Researcher: The target is an ArnR1-like winged helix-turn-helix domain-containing protein from Candidatus Moranbacteria: MSTNRYSRIIAVLADTKRPLSILLLTRRVNERYLKEYAPSLVGGDVKILIAQGFIEIDDKKCFLLTSLGITCSEANGEKDRSNDRFCLV

The starting nanobody, numbered sequentially along its chain, is: EVQLVESGGGVVQPGGSLRLSCAASGSTISGHFMAWYRQAPGKQRELVALITDGGSIQSADSVKGRFTISRVNAKDTVYLQMNSLRPEDTALYYCYMLILDLLDAAVYWGQGTLVTVSS

The predicted pose of the binder on its target:
């Protein structure tokens, strides 16, 4: 469950051209994947992704992918199956 | 102003134990994500262990079974119990706090406490 959500968060950040706040990130994930995640749930996932080096915070309190996160999004995009396997976890 | 102060580092023989402490001031730790990182000479800083506000933990594979992170919110303190220490555990150990809610996102680092494991 949380592995699929990690991949969804990363994919949304990879597709956007700008950093996103937690509220906008959550909205975009929910819209793209037809989900109803609470911002607190996505926030918990973002905390893990930051700690593992995939996401960073900018000076406007918004979230963007690191170089490692971009690499992970590219690896996940090549997979043929669901995103239940996270590329580095 | 939020400050994190690590303590408990020192010199220890292989196989020994140390307990690191991280005291927060200027903010409570309750409700916040906490972690320990380490940086060995010439290497990049790496995550050692994390603990969520709900008490869930994850540890790096290299320390799993040997290191245990814990928190005592009433003391605004996070701990790292390090057992079965090895020379490759020699590093500067940093405390980390992540504040993340709807209106705020911030990362705070301590100055670090040195752990040296040598025979």
């Amino acid at each position: 469950m949380s592995t699929n959500r990690y991949s969804r968060i990363i994919a949304v950040l990879a597709d956007t051209k700008r950093p996103l706040s937690i509220l906008l990130l959550t909205r975009r994930v929910n819209e793209r994947y037809l989900k109803e995640y609470a911002p607190s749930l996505v926030g918990g996932d973002v905390k893990i992704l930051i700690a593992q080096g995939f996401i960073e915070i900018d000076d406007k309190k918004c979230f963007l992918l690191t170089s490692l996160g971009i690499t992970c999004s590219e690896a996940n995009g090549e997979k043929d199956r669901s995103n239940d396997r996270f590329c580095l976890v | 102003e939020v400050q994190l102060v690590e303590s408990g580092g020192g010199v220890v023989q292989p196989g020994g134990s140390l307990r690191l402490s991280c005291a927060a001031s200027g903010s409570t730790i309750s409700g916040h994500f906490m972690a320990w990182y380490r940086q060995a000479p010439g290497k990049q800083r790496e995550l050692v262990a994390l603990i969520t506000d709900g008490g869930s933990i994850q540890s790096a594979d290299s320390v799993k079974g040997r290191f245990t992170i814990s928190r005592v919110n009433a003391k605004d303190t996070v701990y790292l119990q390090m057992n079965s220490l090895r020379p490759e555990d020699t590093a500067l150990y940093y405390c980390y706090m992540l504040i993340l809610d709807l209106l705020d996102a911030a990362v705070y680092w301590g100055q670090g406490t040195l752990v040296t494991v040598s025979s």

Modeller: Every structure and outcome here is a computed prediction, untested by experiment.

Researcher: What does Leu98→Phe do in the binder's CDR3? The leucine rests against target Lys47 and Ile50.

Modeller: It is disfavored by the calculation, and no reliable pose emerges. An aromatic ring may be too bulky against this target helix.

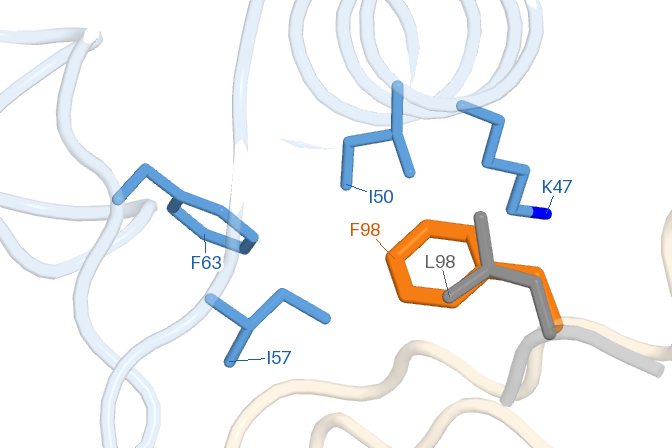
Leu98→Phe near target Lys47, Ile50, Ile57 and Phe63, with the old side chain gray, the new one orange and target residues blue. Dashes in these pictures mark polar contacts in a single prediction; the text counts only contacts that most of the models share.

Researcher: And Phe33→Leu in CDR1, where the ring touches target Lys47, Ile48 and Ala51?

Modeller: The calculation strongly favors it, making it the current lead. Leucine keeps all those contacts. Binder Gly31 gains a backbone hydrogen bond to target Lys47, while binder Leu47 leaves target Ala51. The smaller side chain probably lets CDR1 settle closer.

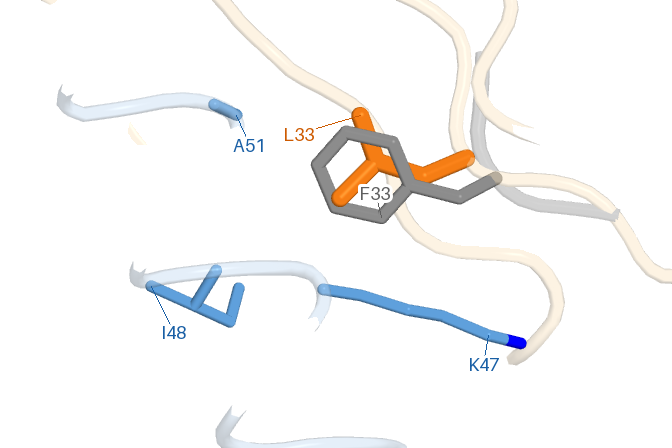
Phe33→Leu beside target Lys47, Ile48 and Ala51.

Researcher: What about Leu102→Lys + Ala105→Val in CDR3? Leu102 touches target Leu23. Ala105 meets target Ile57, Lys61 and Phe63, with a backbone hydrogen bond to Lys61.

Modeller: This mutant is heavily disfavored. Lysine finds no lasting partner, and valine loses Phe63 and the hydrogen bond. Binder Leu100 leaves target Ile22 and Val46, although binder Gln58 gains a hydrogen bond to target Tyr6. Either charge at a nonpolar contact or crowding at 105 could be responsible.

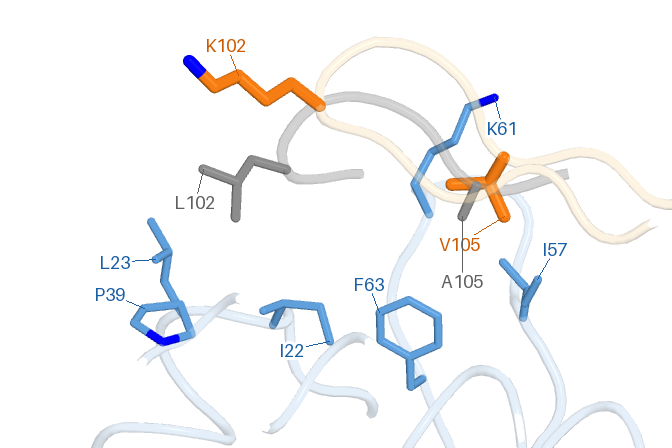
Leu102→Lys + Ala105→Val with target Ile22, Leu23, Pro39, Ile57, Lys61 and Phe63.

Researcher: Does Leu102→Pro, at that same Leu23 contact, behave differently?

Modeller: It too is strongly disfavored, with no dependable pose. Proline shortens the side chain's reach and constrains the backbone, which may distort the loop.

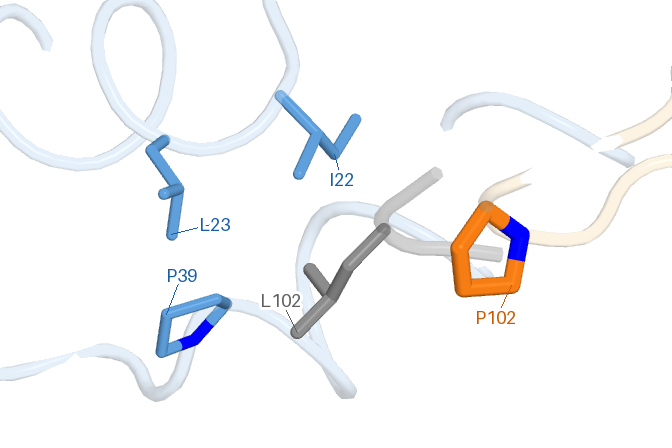
Leu102→Pro near target Ile22, Leu23 and Pro39.

Researcher: Next is Gly31→Glu + Leu100→Phe. Gly31 has its backbone bond to target Lys47, and Leu100 in CDR3 lies against target Ile22, Val46, Lys47 and Phe63.

Modeller: The calculation disfavors the pair by a wide margin. Glutamate only grazes Lys47. Phenylalanine adds target Gly43, but binder Asp104 loses its salt bridge to target Lys61, and binder Ala105 loses Phe63. The ring may displace CDR3, though neither substitution is isolated.

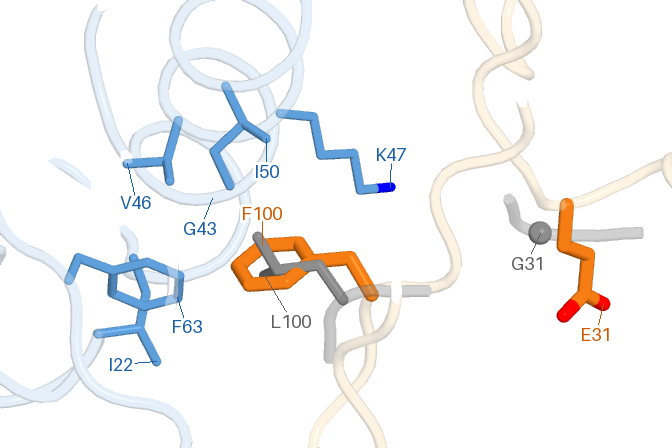
Gly31→Glu + Leu100→Phe with target Ile22, Gly43, Val46, Lys47, Ile50 and Phe63.

Researcher: How does Leu100→Val + Val107→Ile fare? Val107, later in CDR3, only brushes target Ile50 and Ile57.

Modeller: It is favored and becomes the current lead. Val100 gives up Val46 but keeps Ile22, Lys47 and Phe63, while Ile107 settles against Ile57. Less bulk at one position and more reach at the other may both suit this hydrophobic surface.

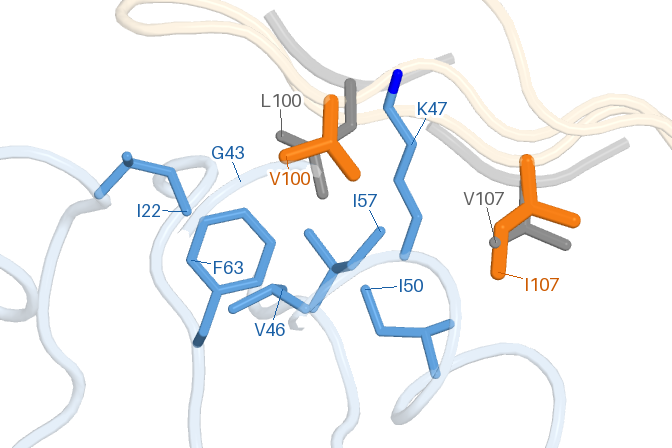
Leu100→Val + Val107→Ile among target Ile22, Gly43, Val46, Lys47, Ile50, Ile57 and Phe63.

Researcher: And Thr28→Ser, at a CDR1 position with no persistent target contact?

Modeller: The calculation is essentially indifferent, so the current lead stays. Serine also makes no steady contact, so the missing methyl group probably matters little.

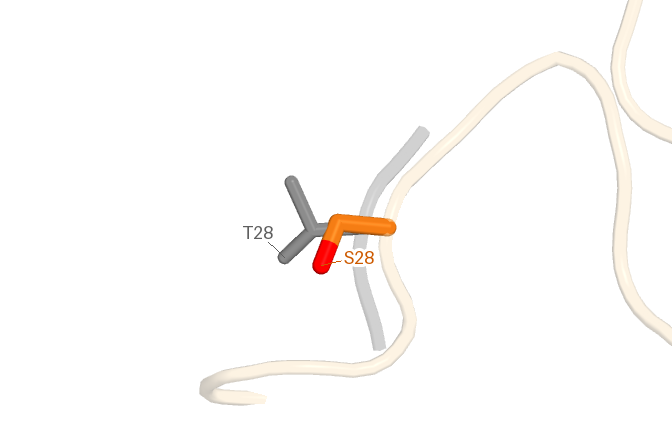
Thr28→Ser, with no target residue close enough to draw.

Researcher: What of Ser30→Ala + Ala106→Gly? Ser30 in CDR1 has no stable partner, and Ala106 in CDR3 skims target Ile57.

Modeller: That combination is disfavored. Ala30 stays free and Gly106 still skims Ile57, so the contacts offer no explanation.

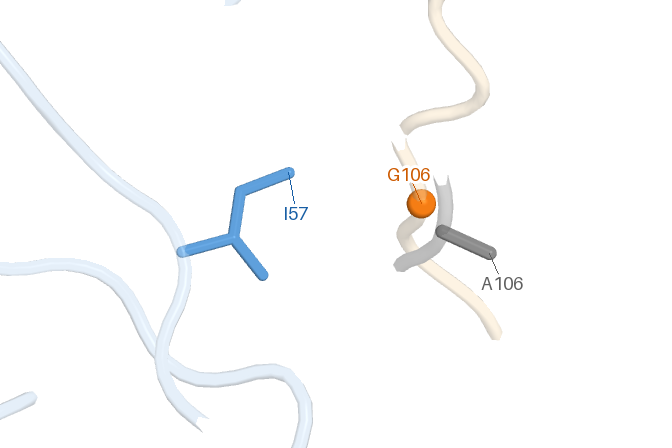
Ala106→Gly beside target Ile57.

Researcher: Take His32→Glu + Leu98→Glu. His32 in CDR1 makes no regular contact, while Leu98 rests on target Lys47 and Ile50.

Modeller: Strongly disfavored, and the model cannot place the binder with confidence. Despite the nearby lysine, a carboxylate may be costly to bury against Ile50. Glu32 could also contribute.

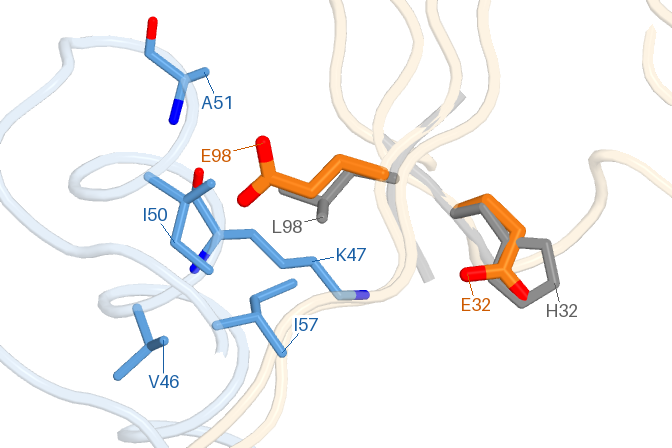
His32→Glu + Leu98→Glu overlaid on the current lead's pose, with target Val46, Lys47, Ile50, Ala51 and Ile57.

Researcher: And Leu33→Val + Asp104→Leu? Leu33 covers target Lys47, Ile48 and Ala51, and Asp104 in CDR3 pairs with target Lys61.

Modeller: The calculation sharply disfavors this mutant and gives no trustworthy pose. Leucine cannot form the salt bridge, and valine may be too short at 33, but their effects cannot be separated.

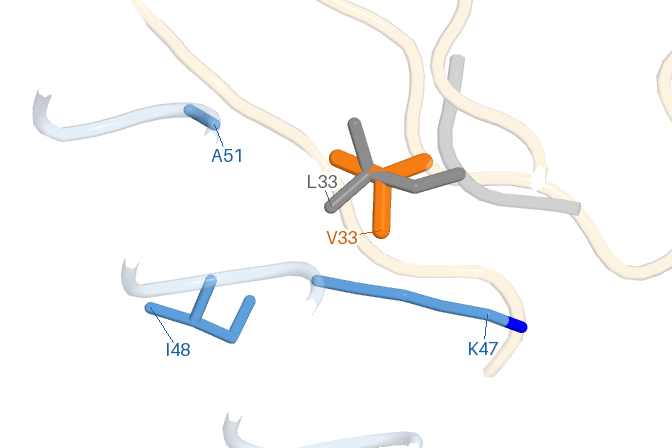
Leu33→Val beside target Lys47, Ile48 and Ala51.

Researcher: What happens with Ala106→Gly alone, at its glancing contact with target Ile57?

Modeller: It is disfavored. Glycine still grazes Ile57, but neighboring Ala105 stops packing against target Lys61. Added backbone flexibility may loosen this stretch, which could also account for the earlier pair containing it.

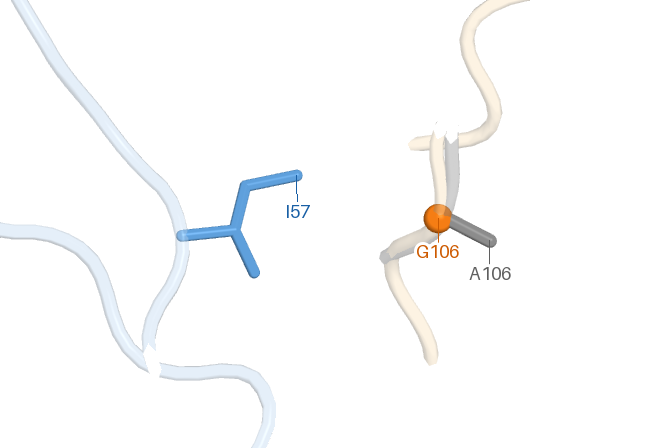
Ala106→Gly next to target Ile57.

Researcher: How about Ala105→Ile, where alanine sits against Ile57, Lys61 and Phe63 on the target's strands?

Modeller: That substitution is heavily disfavored. Isoleucine keeps those contacts and the backbone bond, and binder Thr52 replaces binder Leu50 against target Ile48. However, the Asp104 salt bridge breaks and binder Val100 leaves target Ile22. As with valine here, extra bulk seems to shift the loop.

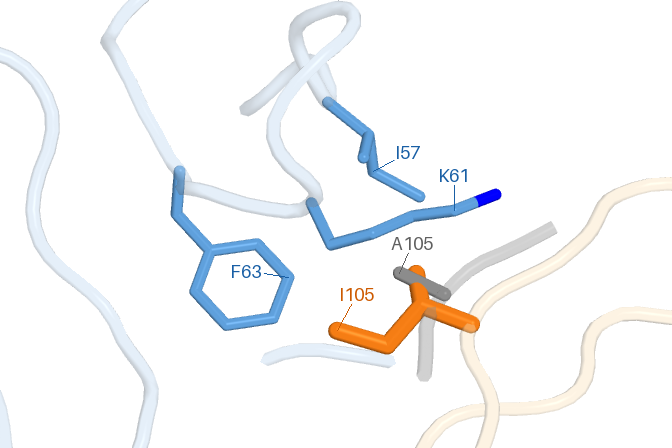
Ala105→Ile against target Ile57, Lys61 and Phe63.

Researcher: Then Gly31→Thr + Leu98→Tyr? Both original residues engage target Lys47, and Leu98 also touches Ile50.

Modeller: They are strongly disfavored together, leaving the pose uncertain. Tyrosine may crowd the helix as phenylalanine seemed to, though threonine's share is unknown.

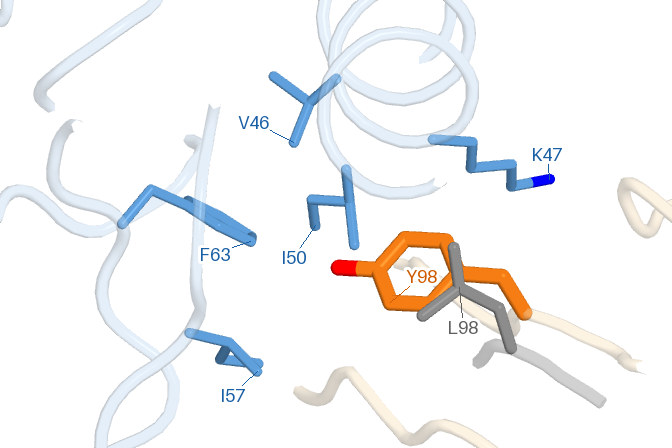
Leu98→Tyr near target Val46, Lys47, Ile50, Ile57 and Phe63.

Researcher: And Gly31→Asp + Leu98→Val, at those same contacts?

Modeller: The calculation favors this mutant, now the current lead. Asp31 retains the backbone bond, and Val98 keeps Lys47 and Ile50. Binder Tyr96 reaches target Ala51, binder Val100 reaches target Gly43, and binder Thr52 takes over target Ile48 from Leu50. Valine may allow a closer approach, and aspartate may complement the lysine's charge, but neither can be credited alone.

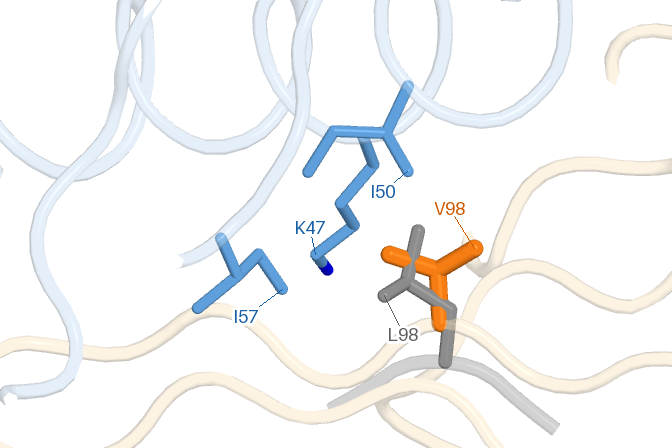
Leu98→Val beside target Lys47, Ile50 and Ile57.

Researcher: What about Asp53→Arg + Val100→His? Asp53 in CDR2 forms a salt bridge with target Lys47, and Val100 touches target Ile22, Gly43, Lys47 and Phe63.

Modeller: The pair is sharply disfavored and yields no convincing pose. Arginine could repel Lys47, and histidine's polar ring may fit poorly on a largely nonpolar patch.

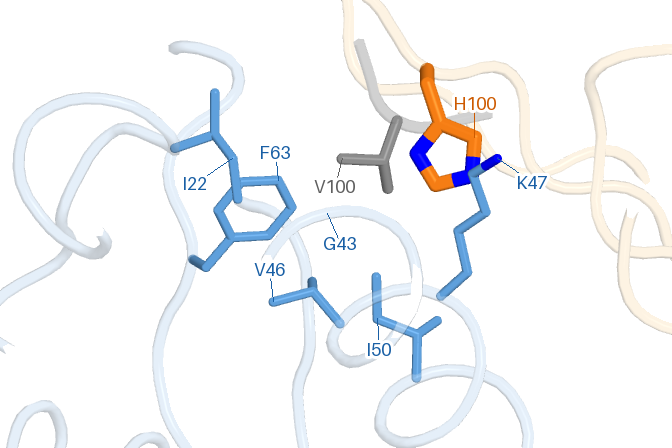
Val100→His overlaid on the current lead's pose, with target Ile22, Gly43, Val46, Lys47, Ile50 and Phe63.

Researcher: And Val98→Tyr + Ala106→Phe? Val98 lies on target Lys47 and Ile50, while Ala106 hardly reaches target Ile57.

Modeller: The calculation strongly disfavors it, again without a settled pose. This fits the other aromatics at 98, although Phe106 may add crowding of its own.

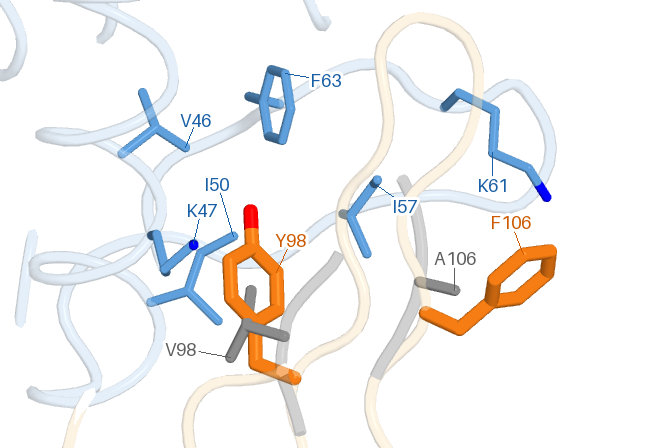
Val98→Tyr + Ala106→Phe with target Val46, Lys47, Ile50, Ile57, Lys61 and Phe63.

Researcher: Which design comes out best?

Modeller: The one carrying Gly31→Asp + Phe33→Leu + Leu98→Val + Leu100→Val + Val107→Ile, which is strongly favored over the start and has a confidently predicted interface: EVQLVESGGGVVQPGGSLRLSCAASGSTISDHLMAWYRQAPGKQRELVALITDGGSIQSADSVKGRFTISRVNAKDTVYLQMNSLRPEDTALYYCYMVIVDLLDAAIYWGQGTLVTVSS

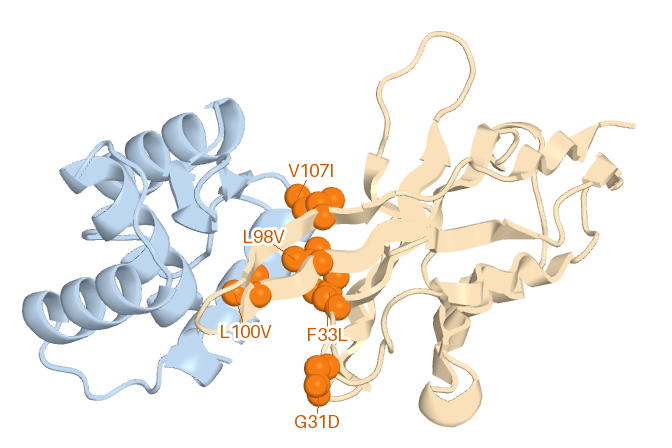
The final complex, with the target pale blue, the binder pale orange and side chains that differ from the start as orange spheres.

Researcher: So what does this target want from a binder?

Modeller: The predictions favor compact aliphatic side chains against the target helix bearing Lys47, Ile48, Ile50 and Ala51: leucine at binder position 33 and valines at 98 and 100. Binder Leu102 covers target Leu23, Ile107 meets target Ile50 and Ile57, and a small Ala105 fits against the strands, with alanine preferred to glycine at 106.

The favored design also satisfies both interface lysines. Target Lys47 takes a salt bridge from binder Asp53 and a backbone bond from Asp31, while target Lys61 takes the same from Asp104 and Ala105. Binder Tyr37 and Gln58 hydrogen-bond to the target's Ala51 backbone and Gln52, respectively.

The predictions argue against aromatics at 33 and 98, bulk at 105 and proline at 102. Less certainly, because those substitutions come in pairs, they discourage rings at 100, charges at 98 or 102, and removing either salt-bridging aspartate.